The target is an Ig-like domain-containing protein from the salmon family, Salmonidae, and the sequence used may be just one domain of it: MAESRDHDEFKLTPQNKVETYVDHEVTLPCHLSPEISAVAMTIRWFKKTQCIYLYKRGQVTEVRGYKGRLSLITQELERGNVSLKLERFRMSDRGVYICQVIHGKQLREVAVGLNGK

The starting binder is a nanobody of 115 residues: QVQLQESGGGLVQAGGSLRLSCAVSGITFSNYTMYWYRQAPGKQRELVAIIFVIGIANYADSAKGRFTISRDNTKNTVYLQMDNLKPEDTAVYYCNAQYDEESYWGQGTQVTVSS

In silico complex, binder last:
Amino acid sequence: MAESRDHDEFKLTPQNKVETYVDHEVTLPCHLSPEISAVAMTIRWFKKTQCIYLYKRGQVTEVRGYKGRLSLITQELERGNVSLKLERFRMSDRGVYICQVIHGKQLREVAVGLNGK
Amino acid sequence: QVQLQESGGGLVQAGGSLRLSCAVSGITFSNYTMYWYRQAPGKQRELVAIIFVIGIANYADSAKGRFTISRDNTKNTVYLQMDNLKPEDTAVYYCNAQYDEESYWGQGTQVTVSS
Repeated sequence: MAESRDHDEFKLTPQNKVETYVDHEVTLPCHLSPEISAVAMTIRWFKKTQCIYLYKRGQVTEVRGYKGRLSLITQELERGNVSLKLERFRMSDRGVYICQVIHGKQLREVAVGLNGK
Repeated sequence: QVQLQESGGGLVQAGGSLRLSCAVSGITFSNYTMYWYRQAPGKQRELVAIIFVIGIANYADSAKGRFTISRDNTKNTVYLQMDNLKPEDTAVYYCNAQYDEESYWGQGTQVTVSS
């Protein structure tokens, strides 16, 4: 049987920079295009060399140093919004983050710059 | 079936340079995040560098400014250019390919930096 084409093909909407202020909450945008559900997908966020947040199969793993400050917007996953909320922004949080989304044989990544004052 | 083969290690004097290569087969290389790790005798394996599928590279503090990771998807190969080497860089260097829960390791290549 020939392998059927899947309607799950997706891309990530490009996002370059977000600015915020110390102690504010900020959202690092990452959105699927088209808006398909990400509930069954694997979502990783990286800062530098470190995976700082992992969502897979409804389970969340958060890395030390960010405990309690990172979250996905759970209800938004169903419409392909996999953005990361970061609470209580610190100047040490500045830098480039990578949003990585995996579904089946597709891996997509987008970089998000975070700056603040 | 998946093979990661490191090469380019050896003995070098402090201040010298080496270029490591890791040739990859048995996977769709362009879909994998590629890593270099190293392990010195008596120490835990530590991350040195990462290169994402989109080509962005990041480095551990010990490597930043001296090492450069790169990839060539047409040759299914990841590289680690190591400049201004120090005796502390002596270790076995491993490449690692990751996709979701899939993780594949090479056998490693020895780098020895003499003073």

The site is a face of beta strands and adjoining loops. On the target, hydrophobic Phe46, Ile98, Ile102 and Leu107 lie among charged Arg44, Lys48, Lys56, Arg57 and Glu109. The binder meets them mostly through its CDR2 and CDR3 loops, with smaller contacts from CDR1 and the framework. Residues are numbered sequentially along each chain, not by an antibody scheme.

All structures and binding outcomes here are computed, and none is measured. Each trial mutates the parent sequence, meaning the best design so far, and is compared with it.

The first trial changes Asn31 to Phe in CDR1, and association with the target is predicted to be strongly disfavored. Asn31 only grazes the target's Lys105 and Leu107. The mutant has no reliable bound model, so its contacts cannot explain the loss.

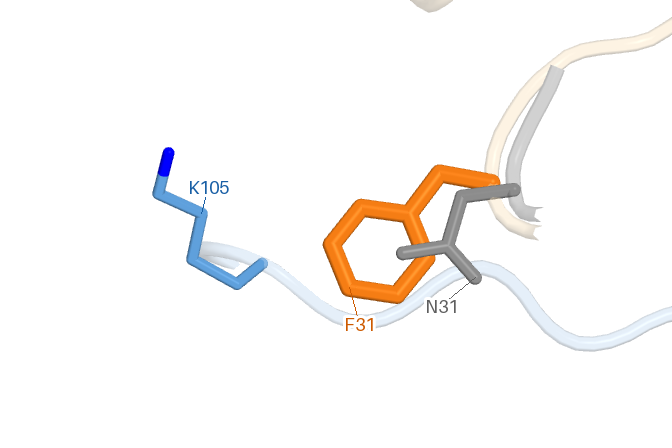
Asn31 to Phe beside the target's Lys105, with the old side chain gray, the new one orange and target residues blue. Each close-up shows one of several predicted models, with close polar atoms joined by dashes; the text follows the consensus of the predictions, so the two can differ.

After Ile56 to Leu in CDR2, the binder is expected to bind about as before. Both side chains rest on the target's Ile98, which the binder's Ile54 now also reaches. Trading one aliphatic shape for another of equal size seems to matter little here, and the parent sequence is kept.

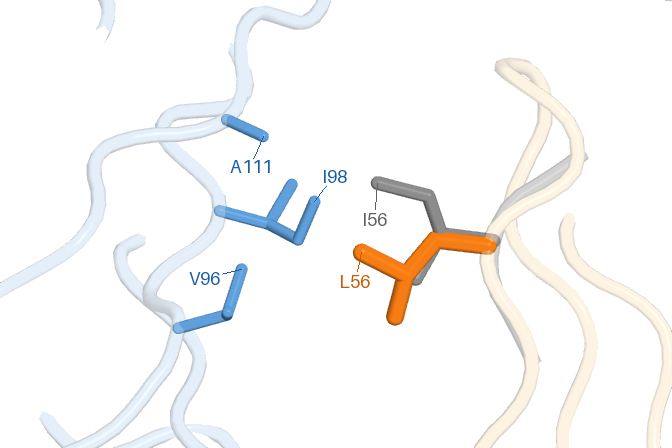
Ile56 to Leu, with the target's Val96, Ile98 and Ala111.

With Ile50 to Pro and Asp100 to Thr in place, predicted binding is much weaker. In the parent sequence, Ile50 lies against the target's Thr49, while Asp100 forms a salt bridge with the target's Lys56. No dependable complex emerges. Proline could distort the start of CDR2 and threonine removes a charge, so either might be responsible.

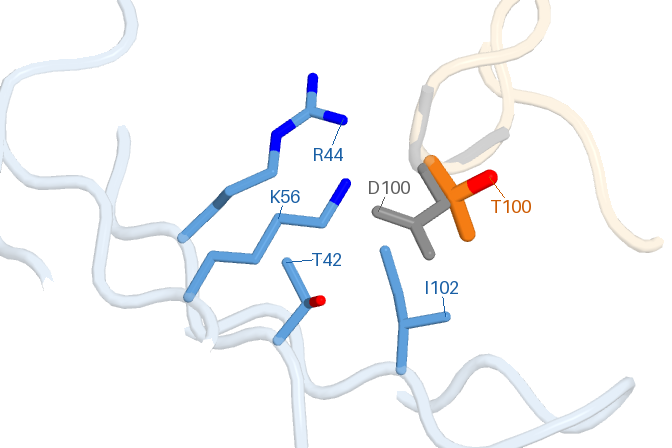
Asp100 to Thr, with the target's Thr42, Arg44, Lys56 and Ile102.

The next trial combines Thr33 to His with Asp100 to Lys, and modelled affinity falls sharply. Thr33 had hydrogen-bonded to the target's Gln100, and the mutant's placement is uncertain. Lysine plausibly meets repulsion from the target's Arg44 and Lys56, though the bulkier histidine may also contribute.

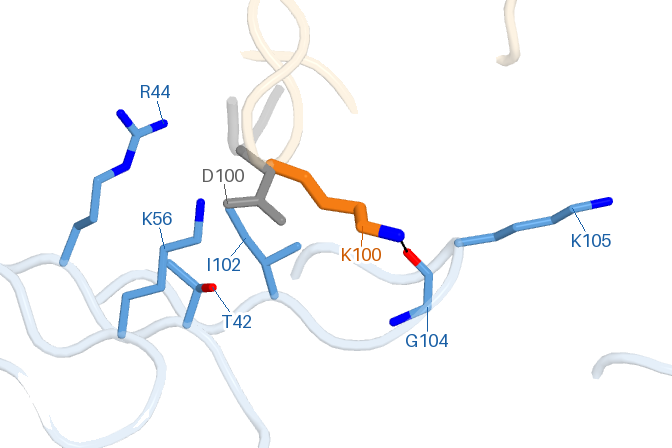
Asp100 to Lys, with the target's Arg44, Lys56, Ile102 and Lys105.

For the binder carrying Phe52 to Ser and Ile54 to Val, computed association is far less favorable. Phe52 normally sits against the target's Phe46, Ile98 and Glu109, and Ile54 contacts that glutamate through packing and a backbone hydrogen bond. There is no trustworthy model to inspect, but losing the ring looks a more drastic change than shortening the isoleucine.

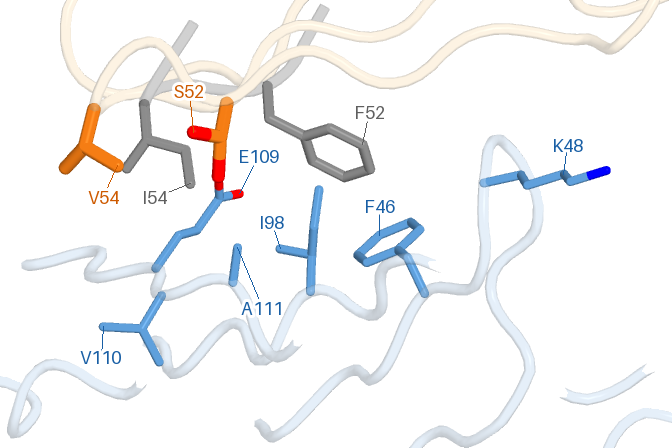
Phe52 to Ser and Ile54 to Val, with the target's Phe46, Ile98 and Glu109.

After Asn31 to Trp and Phe52 to Tyr, the binder is predicted to bind much more loosely, and it cannot be placed with confidence. Tyrosine keeps the ring that faces the target's Phe46 and Ile98. Since an aromatic residue at binder position 31 was already costly alone, the tryptophan is a reasonable suspect, although this pair cannot settle the matter.

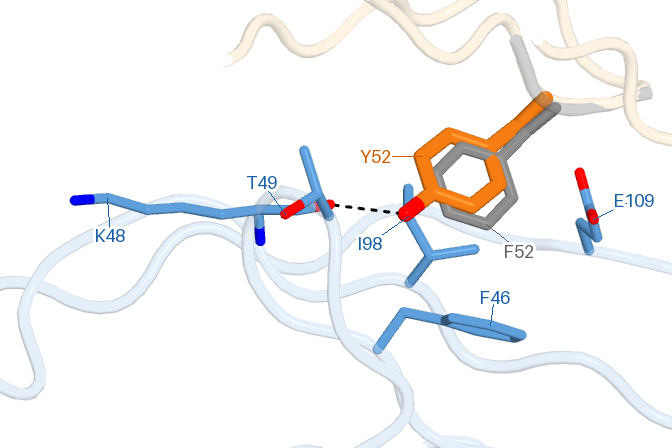
Phe52 to Tyr, with the target's Phe46, Lys48, Ile98 and Glu109.

With Asp100 to Glu in place, modelled binding is weaker. Glutamate still touches the target's Ile102, but it loses the salt bridge to Lys56 and the backbone hydrogen bond to Arg44. The binder's Val53 and Tyr99 also leave the target's Leu107, and new contacts elsewhere, including a hydrogen bond from Thr33 to the target's Glu109, do not compensate. The charge is unchanged, which suggests that the length of the acidic side chain matters.

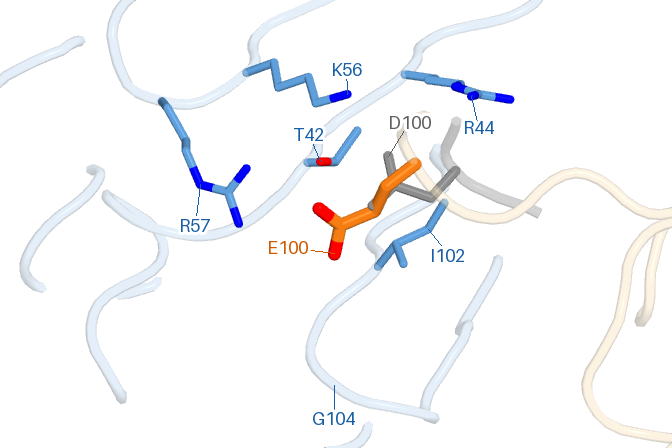
Asp100 to Glu, with the target's Arg44, Lys56, Arg57 and Ile102.

Phe52 to Trp comes next, and predicted affinity falls. The larger ring meets the same target residues, Phe46, Ile98 and Glu109, while the binder's Asn58 loses its hydrogen bond to the backbone of the target's Lys48. The extra bulk may disturb its surroundings without finding new surface to cover.

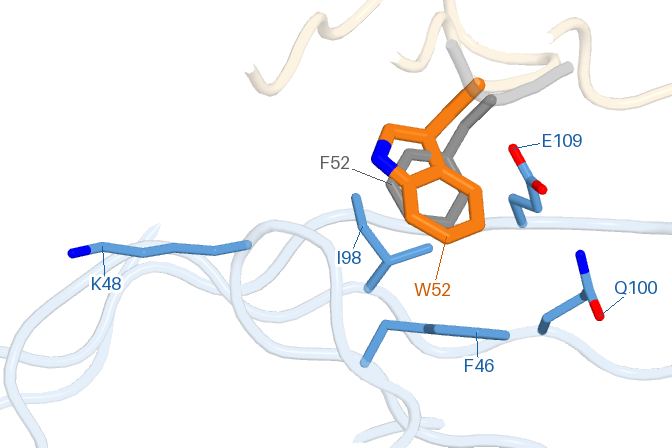
Phe52 to Trp, with the target's Phe46, Lys48, Ile98 and Glu109.

For the binder carrying Ile50 to Ser and Phe52 to Tyr, association is computed to be less favorable. Tyrosine keeps the old ring's contacts, leans on the target's Lys48 and hydrogen-bonds to its backbone. Serine, however, hardly reaches the target's Thr49. The binder's Ile56 also loses the target's Ile98, while Ile54 picks up that residue and Ala111. A new hydrogen bond does not guarantee a better design, particularly when packing changes around it.

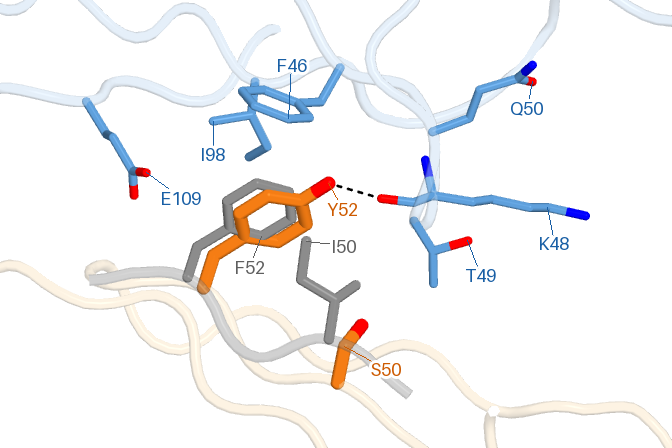
Ile50 to Ser and Phe52 to Tyr, with the target's Phe46, Lys48, Thr49 and Ile98.

After Phe52 to Leu and Ile54 to Met, the binder is expected to bind far more loosely. Both replacements are hydrophobic, yet no convincing arrangement is found against the target's Phe46, Ile98 and Glu109. Shape may count as much as hydrophobicity in this part of CDR2, but the two effects cannot be separated.

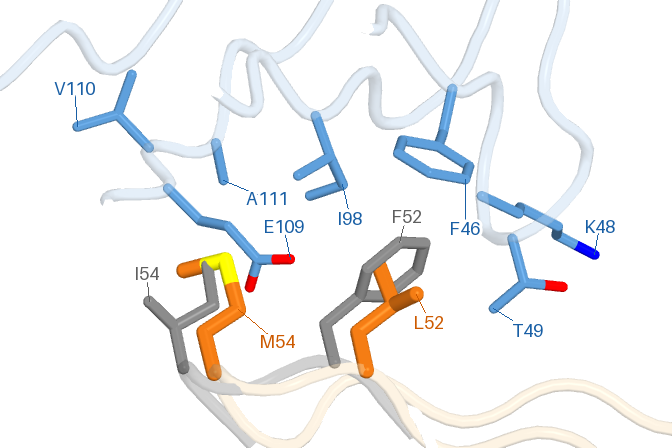
Phe52 to Leu and Ile54 to Met, with the target's Phe46, Ile98, Glu109 and Ala111.

With Ile56 to Ser and Glu101 to Phe in place, predicted binding is much weaker, and the bound geometry is unresolved. The pair removes both a hydrophobic side chain from the target's Ile98 and the acid that paired with the target's Lys56 and Arg57. Either loss could be damaging.

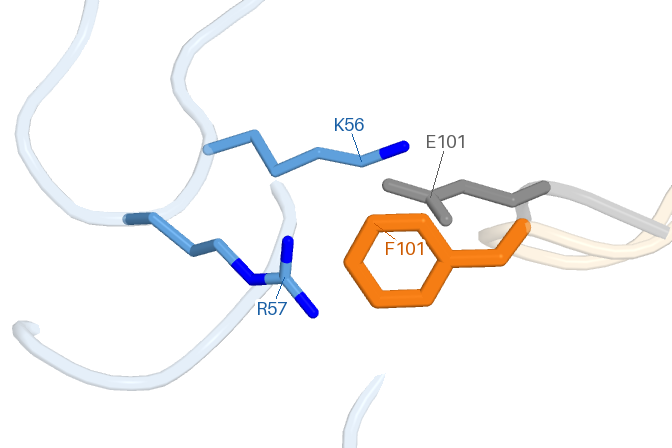
Glu101 to Phe, with the target's Lys56 and Arg57.

The binder next receives Ile56 to Phe and Asn58 to Gly, and its modelled affinity rises. Phenylalanine keeps the contact with the target's Ile98 and extends to Val96. Glycine gives up asparagine's hydrogen bond to the backbone of the target's Lys48, and only brushes that residue and Thr49. Wider hydrophobic coverage is a plausible explanation, though glycine could also help the loop settle. Both mutations enter the parent sequence.

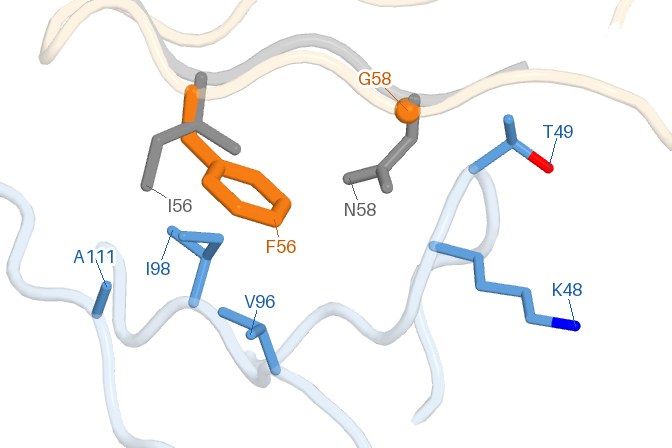
Ile56 to Phe and Asn58 to Gly, with the target's Lys48, Thr49, Val96 and Ile98.

For the binder carrying Tyr99 to Phe and Glu101 to Asp, association is predicted to be favored over the parent sequence. Phe99 loses tyrosine's hydrogen bonds to the backbone of the target's Gly104 and Gln106, but packs against Ile102, Lys105, Gln106 and Leu107. The shorter Asp101 bridges to the target's Arg44 and Lys56, where glutamate paired with Lys56 and Arg57. The binder's Asp100 loses its backbone hydrogen bond to that same Arg44. The gain could come from the ring's fit, the repositioned charge or both, and the two mutations are carried forward together.

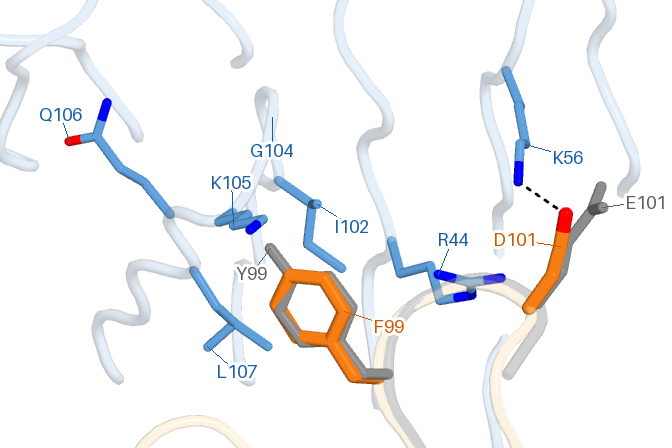
Tyr99 to Phe and Glu101 to Asp, with the target's Arg44, Lys56, Ile102 and Leu107.

After Asn31 to Phe is tried on this updated parent sequence, the binder is again expected to bind much more loosely. This time a model is available, and the ring makes only the same glancing contact with the target's Lys105 and Leu107. The binder's Asp100 trades a salt bridge with the target's Arg44 for a backbone hydrogen bond, and Ile50 gains the target's Phe46. These shifts do not readily explain so large a loss.

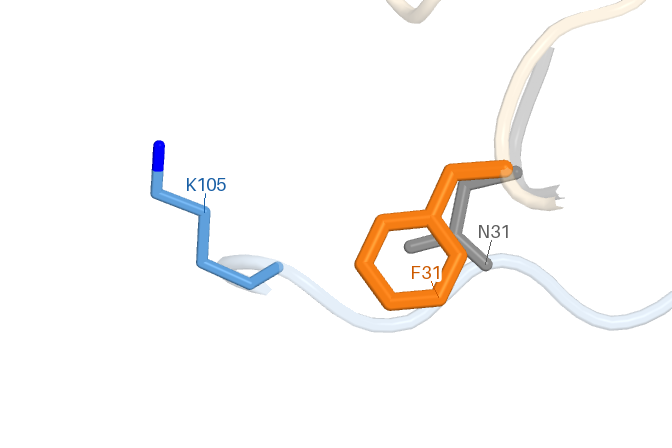
Asn31 to Phe, with the target's Lys105.

With Phe52 to Ser alone in place, computed binding is far weaker, and no reliable complex is obtained. A small polar side chain presumably leaves the target's Phe46 and Ile98 poorly covered. This mutation is damaging enough by itself that it could account for the earlier result with Ile54 to Val.

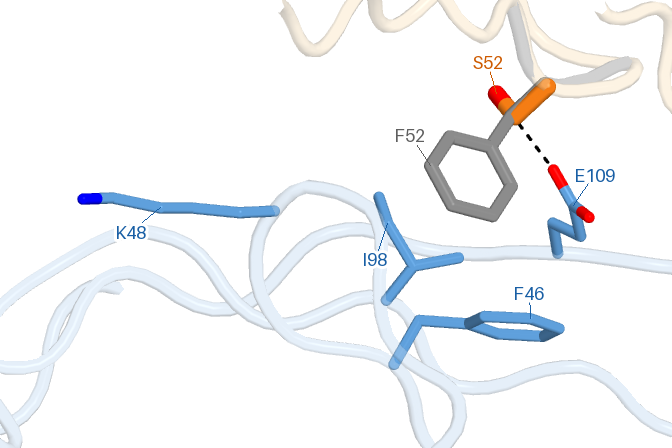
Phe52 to Ser, with the target's Phe46, Lys48, Ile98 and Glu109.

Phe99 to Ile is then paired with Asp101 to Ser, and predicted affinity falls. Isoleucine retains the target's Ile102, Lys105 and Leu107 but misses Gln106. Serine makes no salt bridges and scarcely reaches the target's Lys56. The binder's Asp100 also loses its salt bridge with the target's Arg44, despite gaining hydrogen bonds to that residue and Thr42. Weaker charge pairing and reduced packing may both play a part.

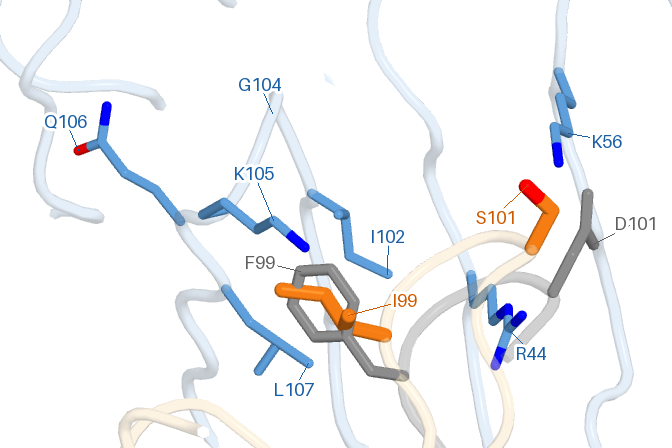
Phe99 to Ile and Asp101 to Ser, with the target's Arg44, Lys56, Gln106 and Leu107.

For the binder carrying Thr33 to Val, modelled association is more favorable. Valine has nearly the shape of threonine, with a methyl group replacing the hydroxyl. It gives up the hydrogen bond to the target's Gln100 and sits only lightly against Gln100 and Glu109. The contacts offer no clear reason for the gain, though a nonpolar group may be cheaper to shield from water here. Val33 joins the parent sequence.

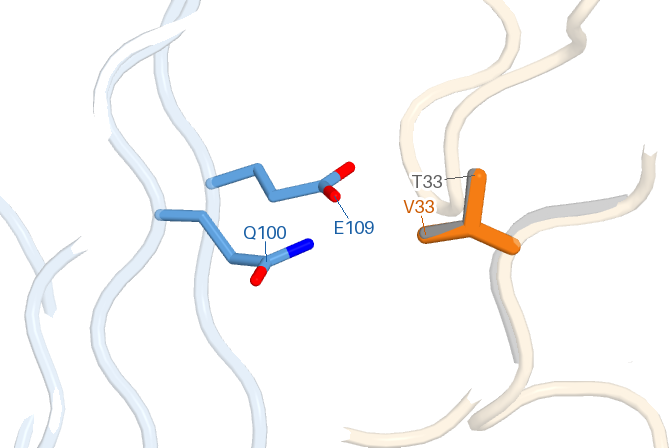
Thr33 to Val, with the target's Gln100 and Glu109.

After Phe52 to Trp and Phe99 to Ile, the binder is predicted to bind far more loosely. Tryptophan again keeps the target's Phe46, Ile98 and Glu109, while isoleucine holds Lys105 and Leu107 but loses Ile102. New contacts from the binder's Phe56 to the target's Ala111, and from Asp100 to the target's Thr42, do not offset this. Tryptophan alone was unfavorable in an earlier parent sequence, and the smaller side chain at position 99 may add to the cost.

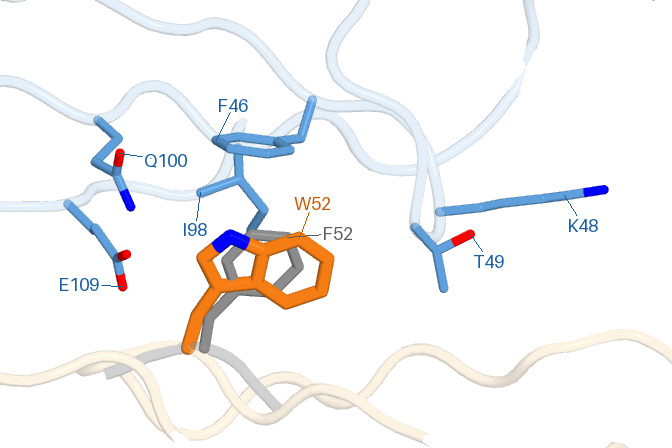
Phe52 to Trp, with the target's Phe46, Ile98, Gln100 and Glu109.

With Asp101 to Ile in place, binding is expected to be weaker. The salt bridges to the target's Arg44 and Lys56 vanish, leaving only a faint contact with the lysine. This single mutation supports the inference that binder position 101 needs an acid, in agreement with the pairs that put phenylalanine or serine there.

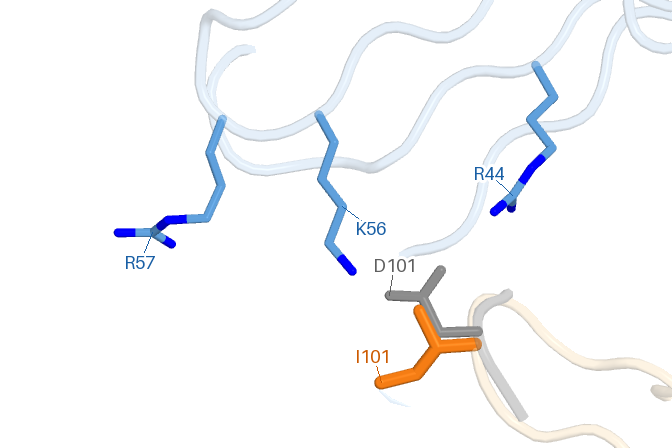
Asp101 to Ile, with the target's Arg44, Lys56 and Arg57.

The best design overall carries Thr33 to Val, Ile56 to Phe, Asn58 to Gly, Tyr99 to Phe and Glu101 to Asp. It has a confidently modelled interface and is predicted to bind far better than the starting nanobody.

Its sequence is: QVQLQESGGGLVQAGGSLRLSCAVSGITFSNYVMYWYRQAPGKQRELVAIIFVIGFAGYADSAKGRFTISRDNTKNTVYLQMDNLKPEDTAVYYCNAQFDDESYWGQGTQVTVSS

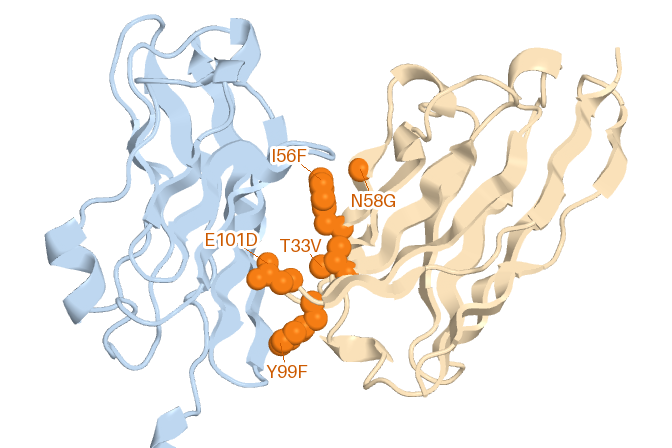
The whole final complex, with the target pale blue, the binder pale orange and the side chains that differ from the start as orange spheres.

For this target, the predictions favor well-fitted hydrophobic side chains alongside a pair of short acids. In CDR2, phenylalanine is preferred at position 52, against the target's Phe46 and Ile98, and every design replacing it fares worse. Phe56, gained together with Gly58, extends that coverage to the target's Val96. The binder's Val53 and Ile54 hold the target's Glu109 through backbone hydrogen bonds and packing, while Leu47 and Ile50 rest on the target's Thr49.

In CDR3, the predictions favor Phe99 over the target's Ile102, Lys105 and Leu107, followed by Asp100 and Asp101 facing the target's Arg44 and Lys56. In CDR1, they prefer valine to threonine at position 33. The binder's Lys64 remains close to the like-charged Lys48 of the target, an untested feature.

The models argue against an aromatic residue at binder position 31, a smaller or bulkier side chain at 52, a longer acid at 100, and removing the negative charge from either 100 or 101. Each predicted improvement gives up some hydrogen bonding, which suggests that shape and charge placement are better guides at this site than adding polar contacts.